Engineer: The target is a plasmid pRiA4b ORF-3 family protein from Trebonia kvetii: MGGEATPELLADLKSCGHPNAAQVADLFAPEPRTAAVPRSPAGVPARRGPTAANGKLCQLLITMRYVDDPPVWRRVVVPAGITLGELHYVIQDAMGWEDCHLHMFTAGKVTYGVPDGDFMSDDQDEDAVRLSDLLSRKGQKLSYTYDFGDDWDHLVKLEKTLRPGSTEALAAGPVPVCLAGEGACPPEDCGGASGYWNLKEALANPDHDDHEDMLEWLGLDRPGDFNPAAFHLAEVNQRLRA

The starting minibinder is: QRVYLSLSQKKALRQRFVRNKPFMRREGLYHRGIVLFQRALYSNDEADVERYLDFIEAVERRRAAE

Predicted complex (target, then binder):
Amino acid sequence: MGGEATPELLADLKSCGHPNAAQVADLFAPEPRTAAVPRSPAGVPARRGPTAANGKLCQLLITMRYVDDPPVWRRVVVPAGITLGELHYVIQDAMGWEDCHLHMFTAGKVTYGVPDGDFMSDDQDEDAVRLSDLLSRKGQKLSYTYDFGDDWDHLVKLEKTLRPGSTEALAAGPVPVCLAGEGACPPEDCGGASGYWNLKEALANPDHDDHEDMLEWLGLDRPGDFNPAAFHLAEVNQRLRA
Amino acid sequence: QRVYLSLSQKKALRQRFVRNKPFMRREGLYHRGIVLFQRALYSNDEADVERYLDFIEAVERRRAAE
């Protein structure tokens, strides 16, 4: 847990006023993660591209738990040698999340995440483990939780591995790639699966007490502007390639 | 010192975070920002909201200076 500022310290920081002071730079100091490779956003090829270890690929079914009517899922192909940290970005892009909350992976009793020292101190480093270390046989699974307040749980299941040069691997094309899916990503901060159910109910019924408030909150002119059933494969793959 | 953010307040904090993501990623501030934002949303502690606001305002000012 990082230290909490006193009210007096917070008042002093708020009265600072201008950027480019040394005290502003101290607020921006990077975490001292020395040996770990910094996570790169998509489009920064300075470290490691999405290359398979020995060329094998994994076909994964990623299912958002507790969401129905419709279910929300994505079928993706990734290199078997992808780290869990890289898989995090794949899941975010495949689903349509905004990557603005903490996350973790769980395999059995072990949790993996970003080693920040304080918040999830028992987590193993997600950048130090490969997908193939955890999922090597058809049907094996791990869990991915995004947003510890809304608790968006995802089940990540290995459907099969693809050999390099196989017909299926060539047909998939450049990876990561989404092959299929269903359902729209729920809006960020809508209250988890139960909040999403309430949101869908409120939007569908103009007489619902919260109907206008939900339209306004989502920034919608019409209730149909958010469609829970929307899935657009080309848009998903555009995010994965960005 | 207890604070309970409304849906609209949470959305405003999130929109500020998201607008600055490319800059924060470039500058190595992204994970720190997520931690501060998570604490602001879920600790129900005014100090955590203020810490996030101070952070994101400094990000915005540094970004604007470019």

Analyst: Every structure and outcome here is a computed prediction, with no lab measurement behind it.

Engineer: What does the binder substitution D54R do to binding?

Analyst: Nothing, by prediction. Asp54, in helix 3, has no steady partner. Arginine rests against target His18 and the pose shifts, bringing binder Tyr42 against target His101, without evident benefit. The starting design remains the template.

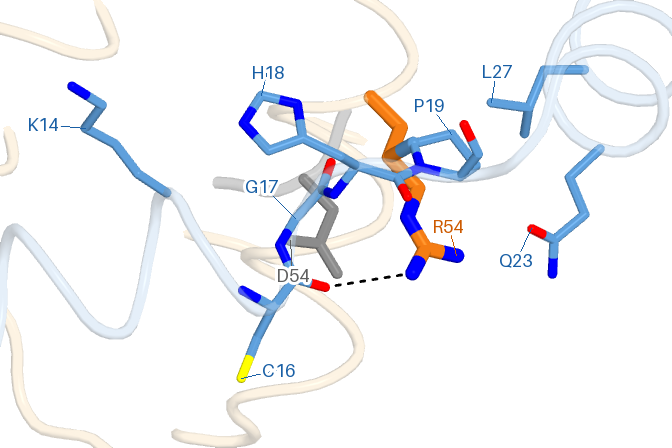
D54R near target His18, with the old side chain gray, the new one orange and target residues blue. These views use one predicted model apiece and draw its polar contacts as dashes; some don't hold up in repeat predictions, and the text doesn't count them.

Engineer: I'm considering ordering K11G with Q38V. Better or worse than the template?

Analyst: Far worse in the model, with no reliable placement. In the template, helix 1's Lys11 lies against target Trp217 and hydrogen-bonds to its backbone, while helix 2's Gln38 bonds to target His101 and touches Leu102. Glycine may loosen the helix and valine may be too short, but their effects can't be separated.

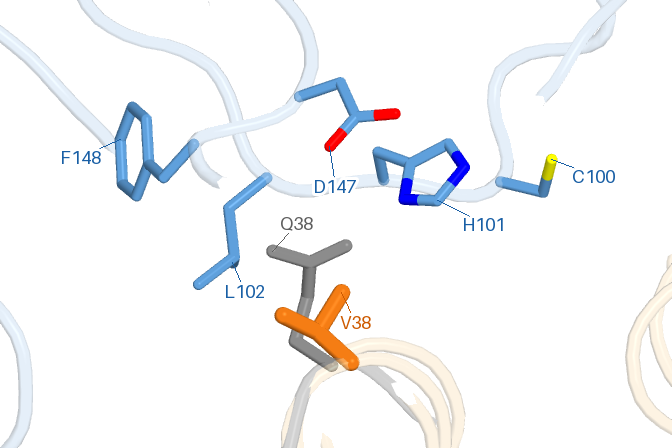
Q38V overlaid on the earlier pose, near target His101 and Leu102.

Engineer: Is the K21Y, L29F variant a stronger binder?

Analyst: No, it's predicted to be much weaker, and its position is uncertain. Lys21 in helix 1 bonds to the backbone of target Glu98, and Leu29 in helix 2 meets target Phe28. Either new ring might fit poorly, and tyrosine also removes a positive charge beside an acidic loop.

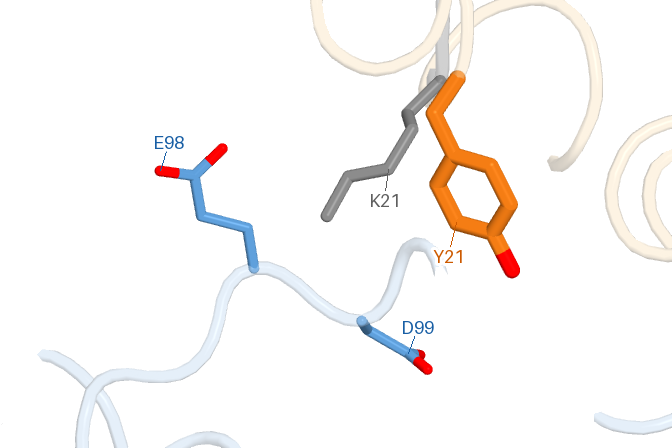
K21Y overlaid on the earlier pose, near target Glu98 and Asp99.

Engineer: How would you sum up R25L with Y42R?

Analyst: A steep predicted decline. Helix 1's Arg25 forms a salt bridge with target Asp99, whereas leucine only grazes target Arg39. Helix 2's Tyr42 hydrogen-bonds to target Asp147 and rests on Gly149; arginine keeps the glycine contact and pairs with Asp147 and Asp150. The pose shifts, and binder Arg62 leaves target Phe28. The new salt bridges apparently don't cover the losses.

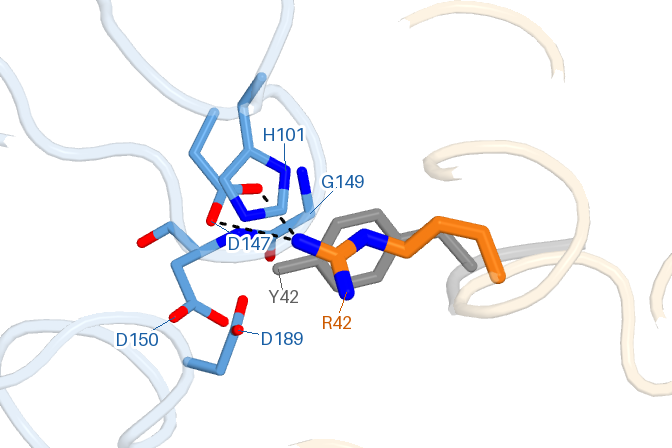
Y42R beside target Asp147, Gly149 and Asp150.

Engineer: Would R14D with K21A be a better order than the template?

Analyst: Binding is expected to drop sharply, and no dependable pose emerges. Helix 1's Arg14 pairs with target Glu98 and Asp189 and leans on Cys100 and Glu188. Aspartate there probably repels those acids, while alanine cannot make Lys21's bond to the target backbone. Either could contribute.

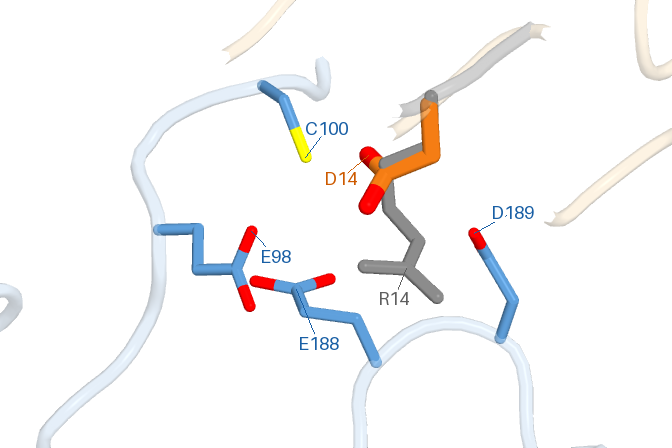
R14D overlaid on the earlier pose, among target Glu98, Cys100, Glu188 and Asp189.

Engineer: Does S8R with I34L bind more strongly?

Analyst: Yes, the prediction is stronger, and this becomes the template. Helix 1's Ser8 only brushes target Trp217, whereas arginine reaches the acids Asp213 and Glu216. In helix 2, Leu34 keeps isoleucine's contacts with target Cys100, His101 and Leu102. Binder His31 also gains a bond to target Asp116, and binder Phe37 meets target His101. Charge pairing and better seating could both help.

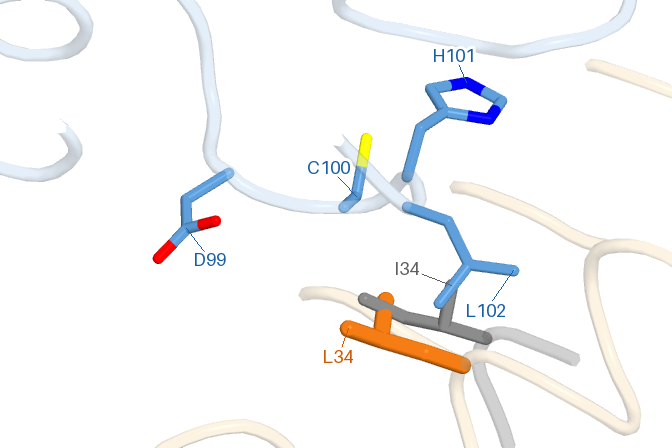
I34L against target Cys100, His101 and Leu102.

Engineer: Briefly, what follows from L7W with R16Y?

Analyst: A large predicted loss, with no trustworthy pose. Both sit in helix 1. Leu7 nestles against target Met214 and Trp217, bonding to the latter through its own backbone, and tryptophan may be too bulky there. Replacing Arg16 removes a like charge near target Lys14, but any relief doesn't rescue the pair.

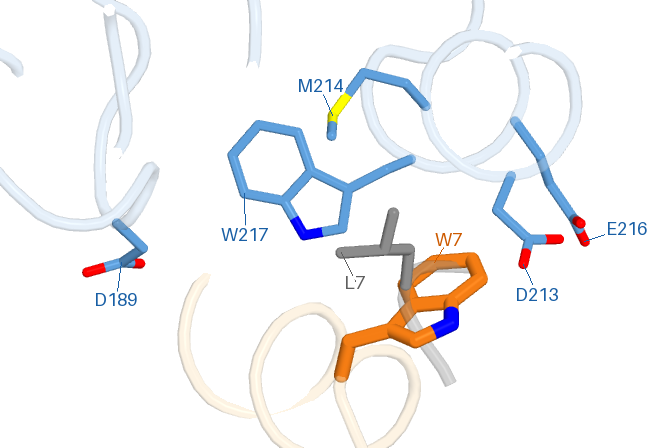
L7W near target Met214 and Trp217.

Engineer: If I order R14P with V49F, should I expect better or worse binding?

Analyst: Much worse; the model cannot place it with confidence. Proline gives up Arg14's salt bridges to target Glu98 and Asp189 and probably distorts helix 1. Helix 3's Val49 scarcely reaches target Leu10, and phenylalanine's share of the damage is unknown.

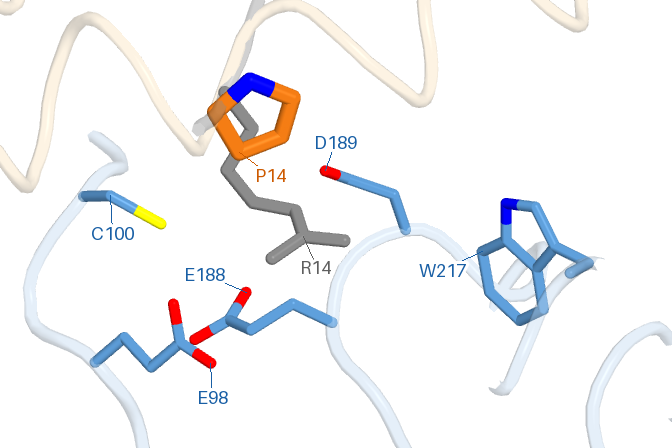
R14P overlaid on the earlier pose, near target Glu98 and Asp189.

Engineer: Is L7F alone a stronger binder?

Analyst: No, it's predicted to be weaker. Phenylalanine keeps leucine's contacts with target Met214 and Trp217, including the backbone bond, but the pose shifts and binder Arg32 meets target Leu27. The contacts don't explain the loss, though together with the tryptophan round it suggests limited room for rings.

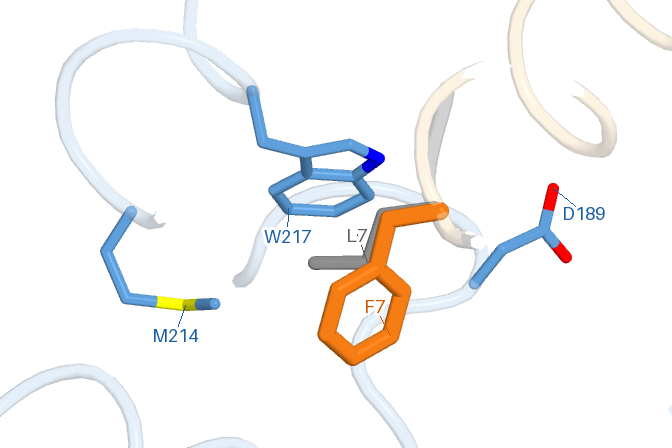
L7F near target Met214 and Trp217, with the old binder overlaid on the new pose.

Engineer: A verdict on E57D?

Analyst: Neutral, as modelled, so the template stays. Helix 3's Glu57 touches target Lys14, while the shorter aspartate finds no lasting partner. Binder Arg32 also loses its salt bridge to target Glu31. Neither contact seems to matter much.

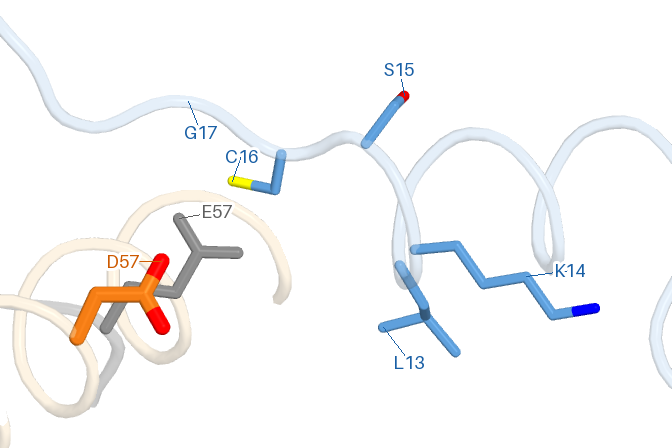
E57D near target Lys14.

Engineer: I might order K21R with Q38H. How does it compare?

Analyst: Predicted binding improves, making this the template. Arg21 extends lysine's backbone bonding from target Glu98 to Asp99 as well. Gln38 by now lies against target Leu102 and Phe119, and histidine adds Phe148, although binder Val18 loses target Cys100. Arginine's broader bonding head and histidine's ring among aromatics are both plausible contributors.

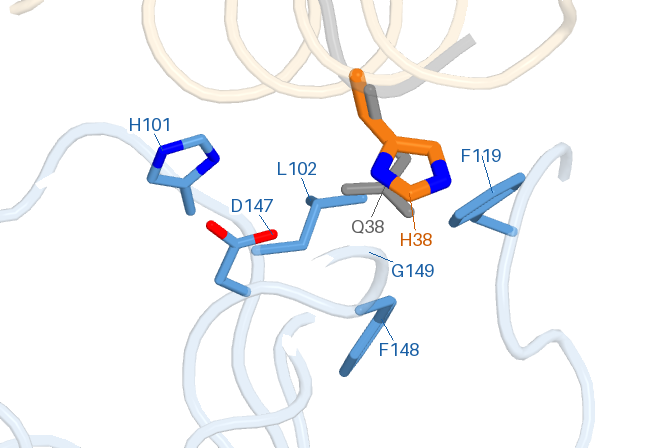
Q38H beside target Leu102, Phe119 and Phe148.

Engineer: Does K11A with R51E make a stronger binder?

Analyst: Yes, by prediction, and both carry forward. Alanine gives up Lys11's bond and packing with target Trp217, hardly touching it. Position 51, in helix 3, has no steady partner either way. The pose shifts, and binder Arg14 loses its salt bridge to target Glu98. These contacts don't account for the gain, but Lys11 is evidently dispensable here.

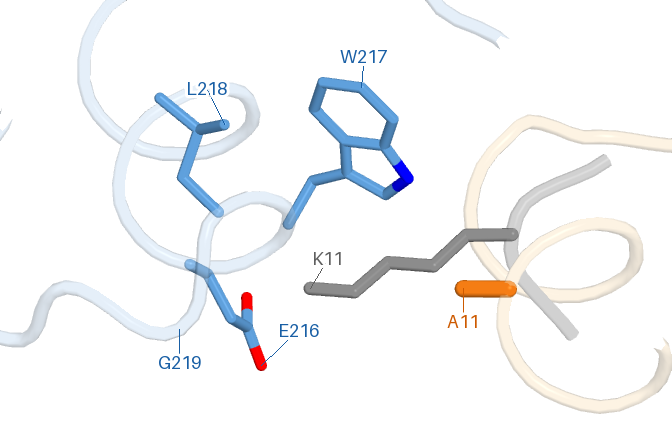
K11A beside target Trp217.

Engineer: What's the short verdict on R8Q with F17Y?

Analyst: A computed decline. Glutamine loses Arg8's salt bridge to target Glu216 and just skims Trp217. In helix 1, Tyr17 touches target Cys100 as phenylalanine does. The pose moves, and binder Tyr30 loses its bond to the backbone of target Asp99. The missing charge is a likely cause, though the added hydroxyl could matter too.

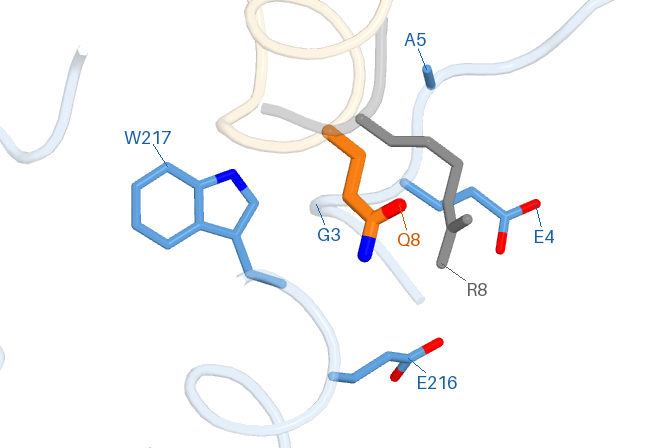
R8Q near target Glu216 and Trp217.

Engineer: Is Y30H better or worse to order than the template?

Analyst: Better, with improved predicted binding, so it takes over. Helix 2's Tyr30 bonds to both the side chain and backbone of target Asp99, and histidine keeps only the backbone bond. The pose shifts and binder Arg21 settles against that aspartate, so the smaller ring may allow a closer fit.

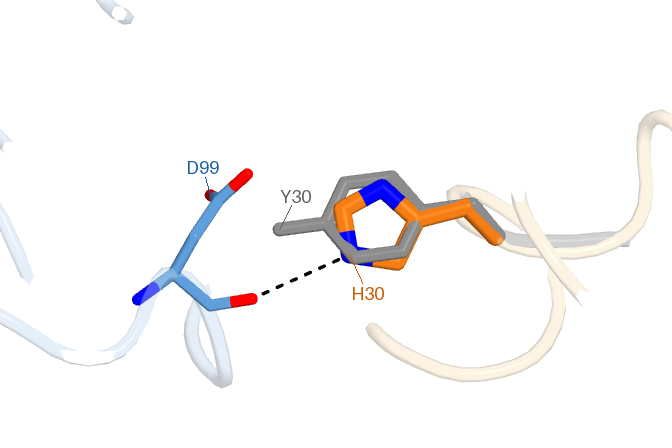
Y30H beside target Asp99, with the old binder overlaid on the new pose.

Engineer: Is R26N a stronger binder?

Analyst: No, it's expected to bind about as well, and the template stands. Neither arginine nor asparagine holds a target contact from this helix 1 position, which probably explains the indifference.

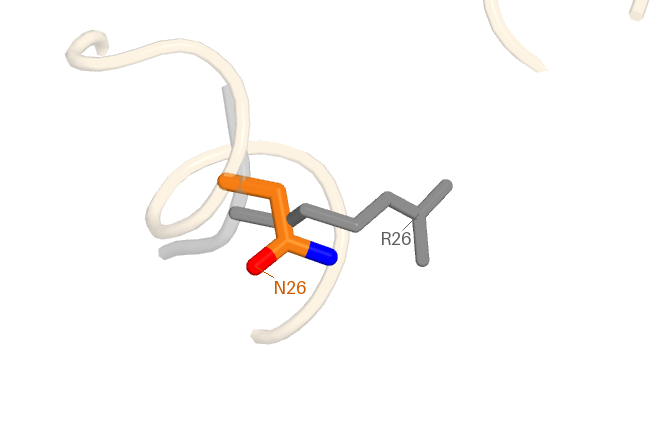
R26N, with no target residue close enough to draw.

Engineer: Which design is best overall?

Analyst: The one carrying S8R, K11A, K21R, Y30H, I34L, Q38H and R51E, predicted to bind far better than the start, with a confident interface: QRVYLSLRQKAALRQRFVRNRPFMRREGLHHRGLVLFHRALYSNDEADVEEYLDFIEAVERRRAAE

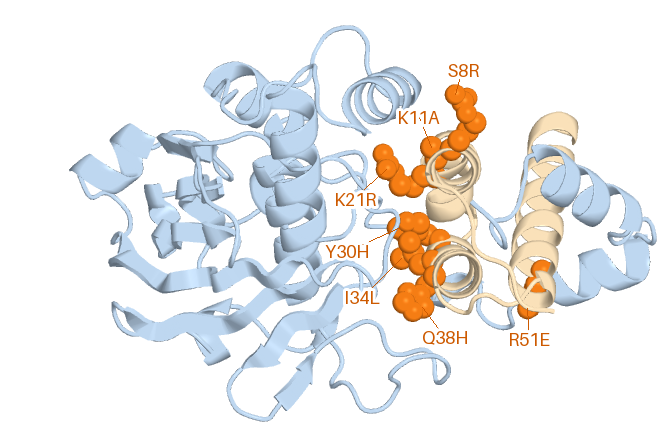
The final complex, with the target pale blue, the binder pale orange and changed side chains as orange spheres.

Engineer: What does this target want from a binder?

Analyst: The predictions favor arginines along helix 1 facing acidic target residues: Arg8 at Glu216, Arg14 at Asp189 and Asp221, and Arg21 and Arg25 at Glu98 and Asp99. Binder position 7 prefers leucine against target Trp217.

In helix 2, they favor His30 bonding to the backbone of target Asp99, Leu34 and Phe37 covering target Cys100 and His101, and His38 among target Leu102, Phe119 and Phe148. The best design also keeps Leu29 on target Phe28 and Tyr42 at target Asp147. Binder positions 26, 54 and 57 tolerate the changes tried.

The predictions argue against aromatics at binder position 7 and, less certainly, against an acid or proline at 14, glycine at 11, and losing the positive charge at 8, 21 or 25. Most of these preferences rest on paired substitutions; only leucine over phenylalanine at 7 and histidine over tyrosine at 30 are isolated.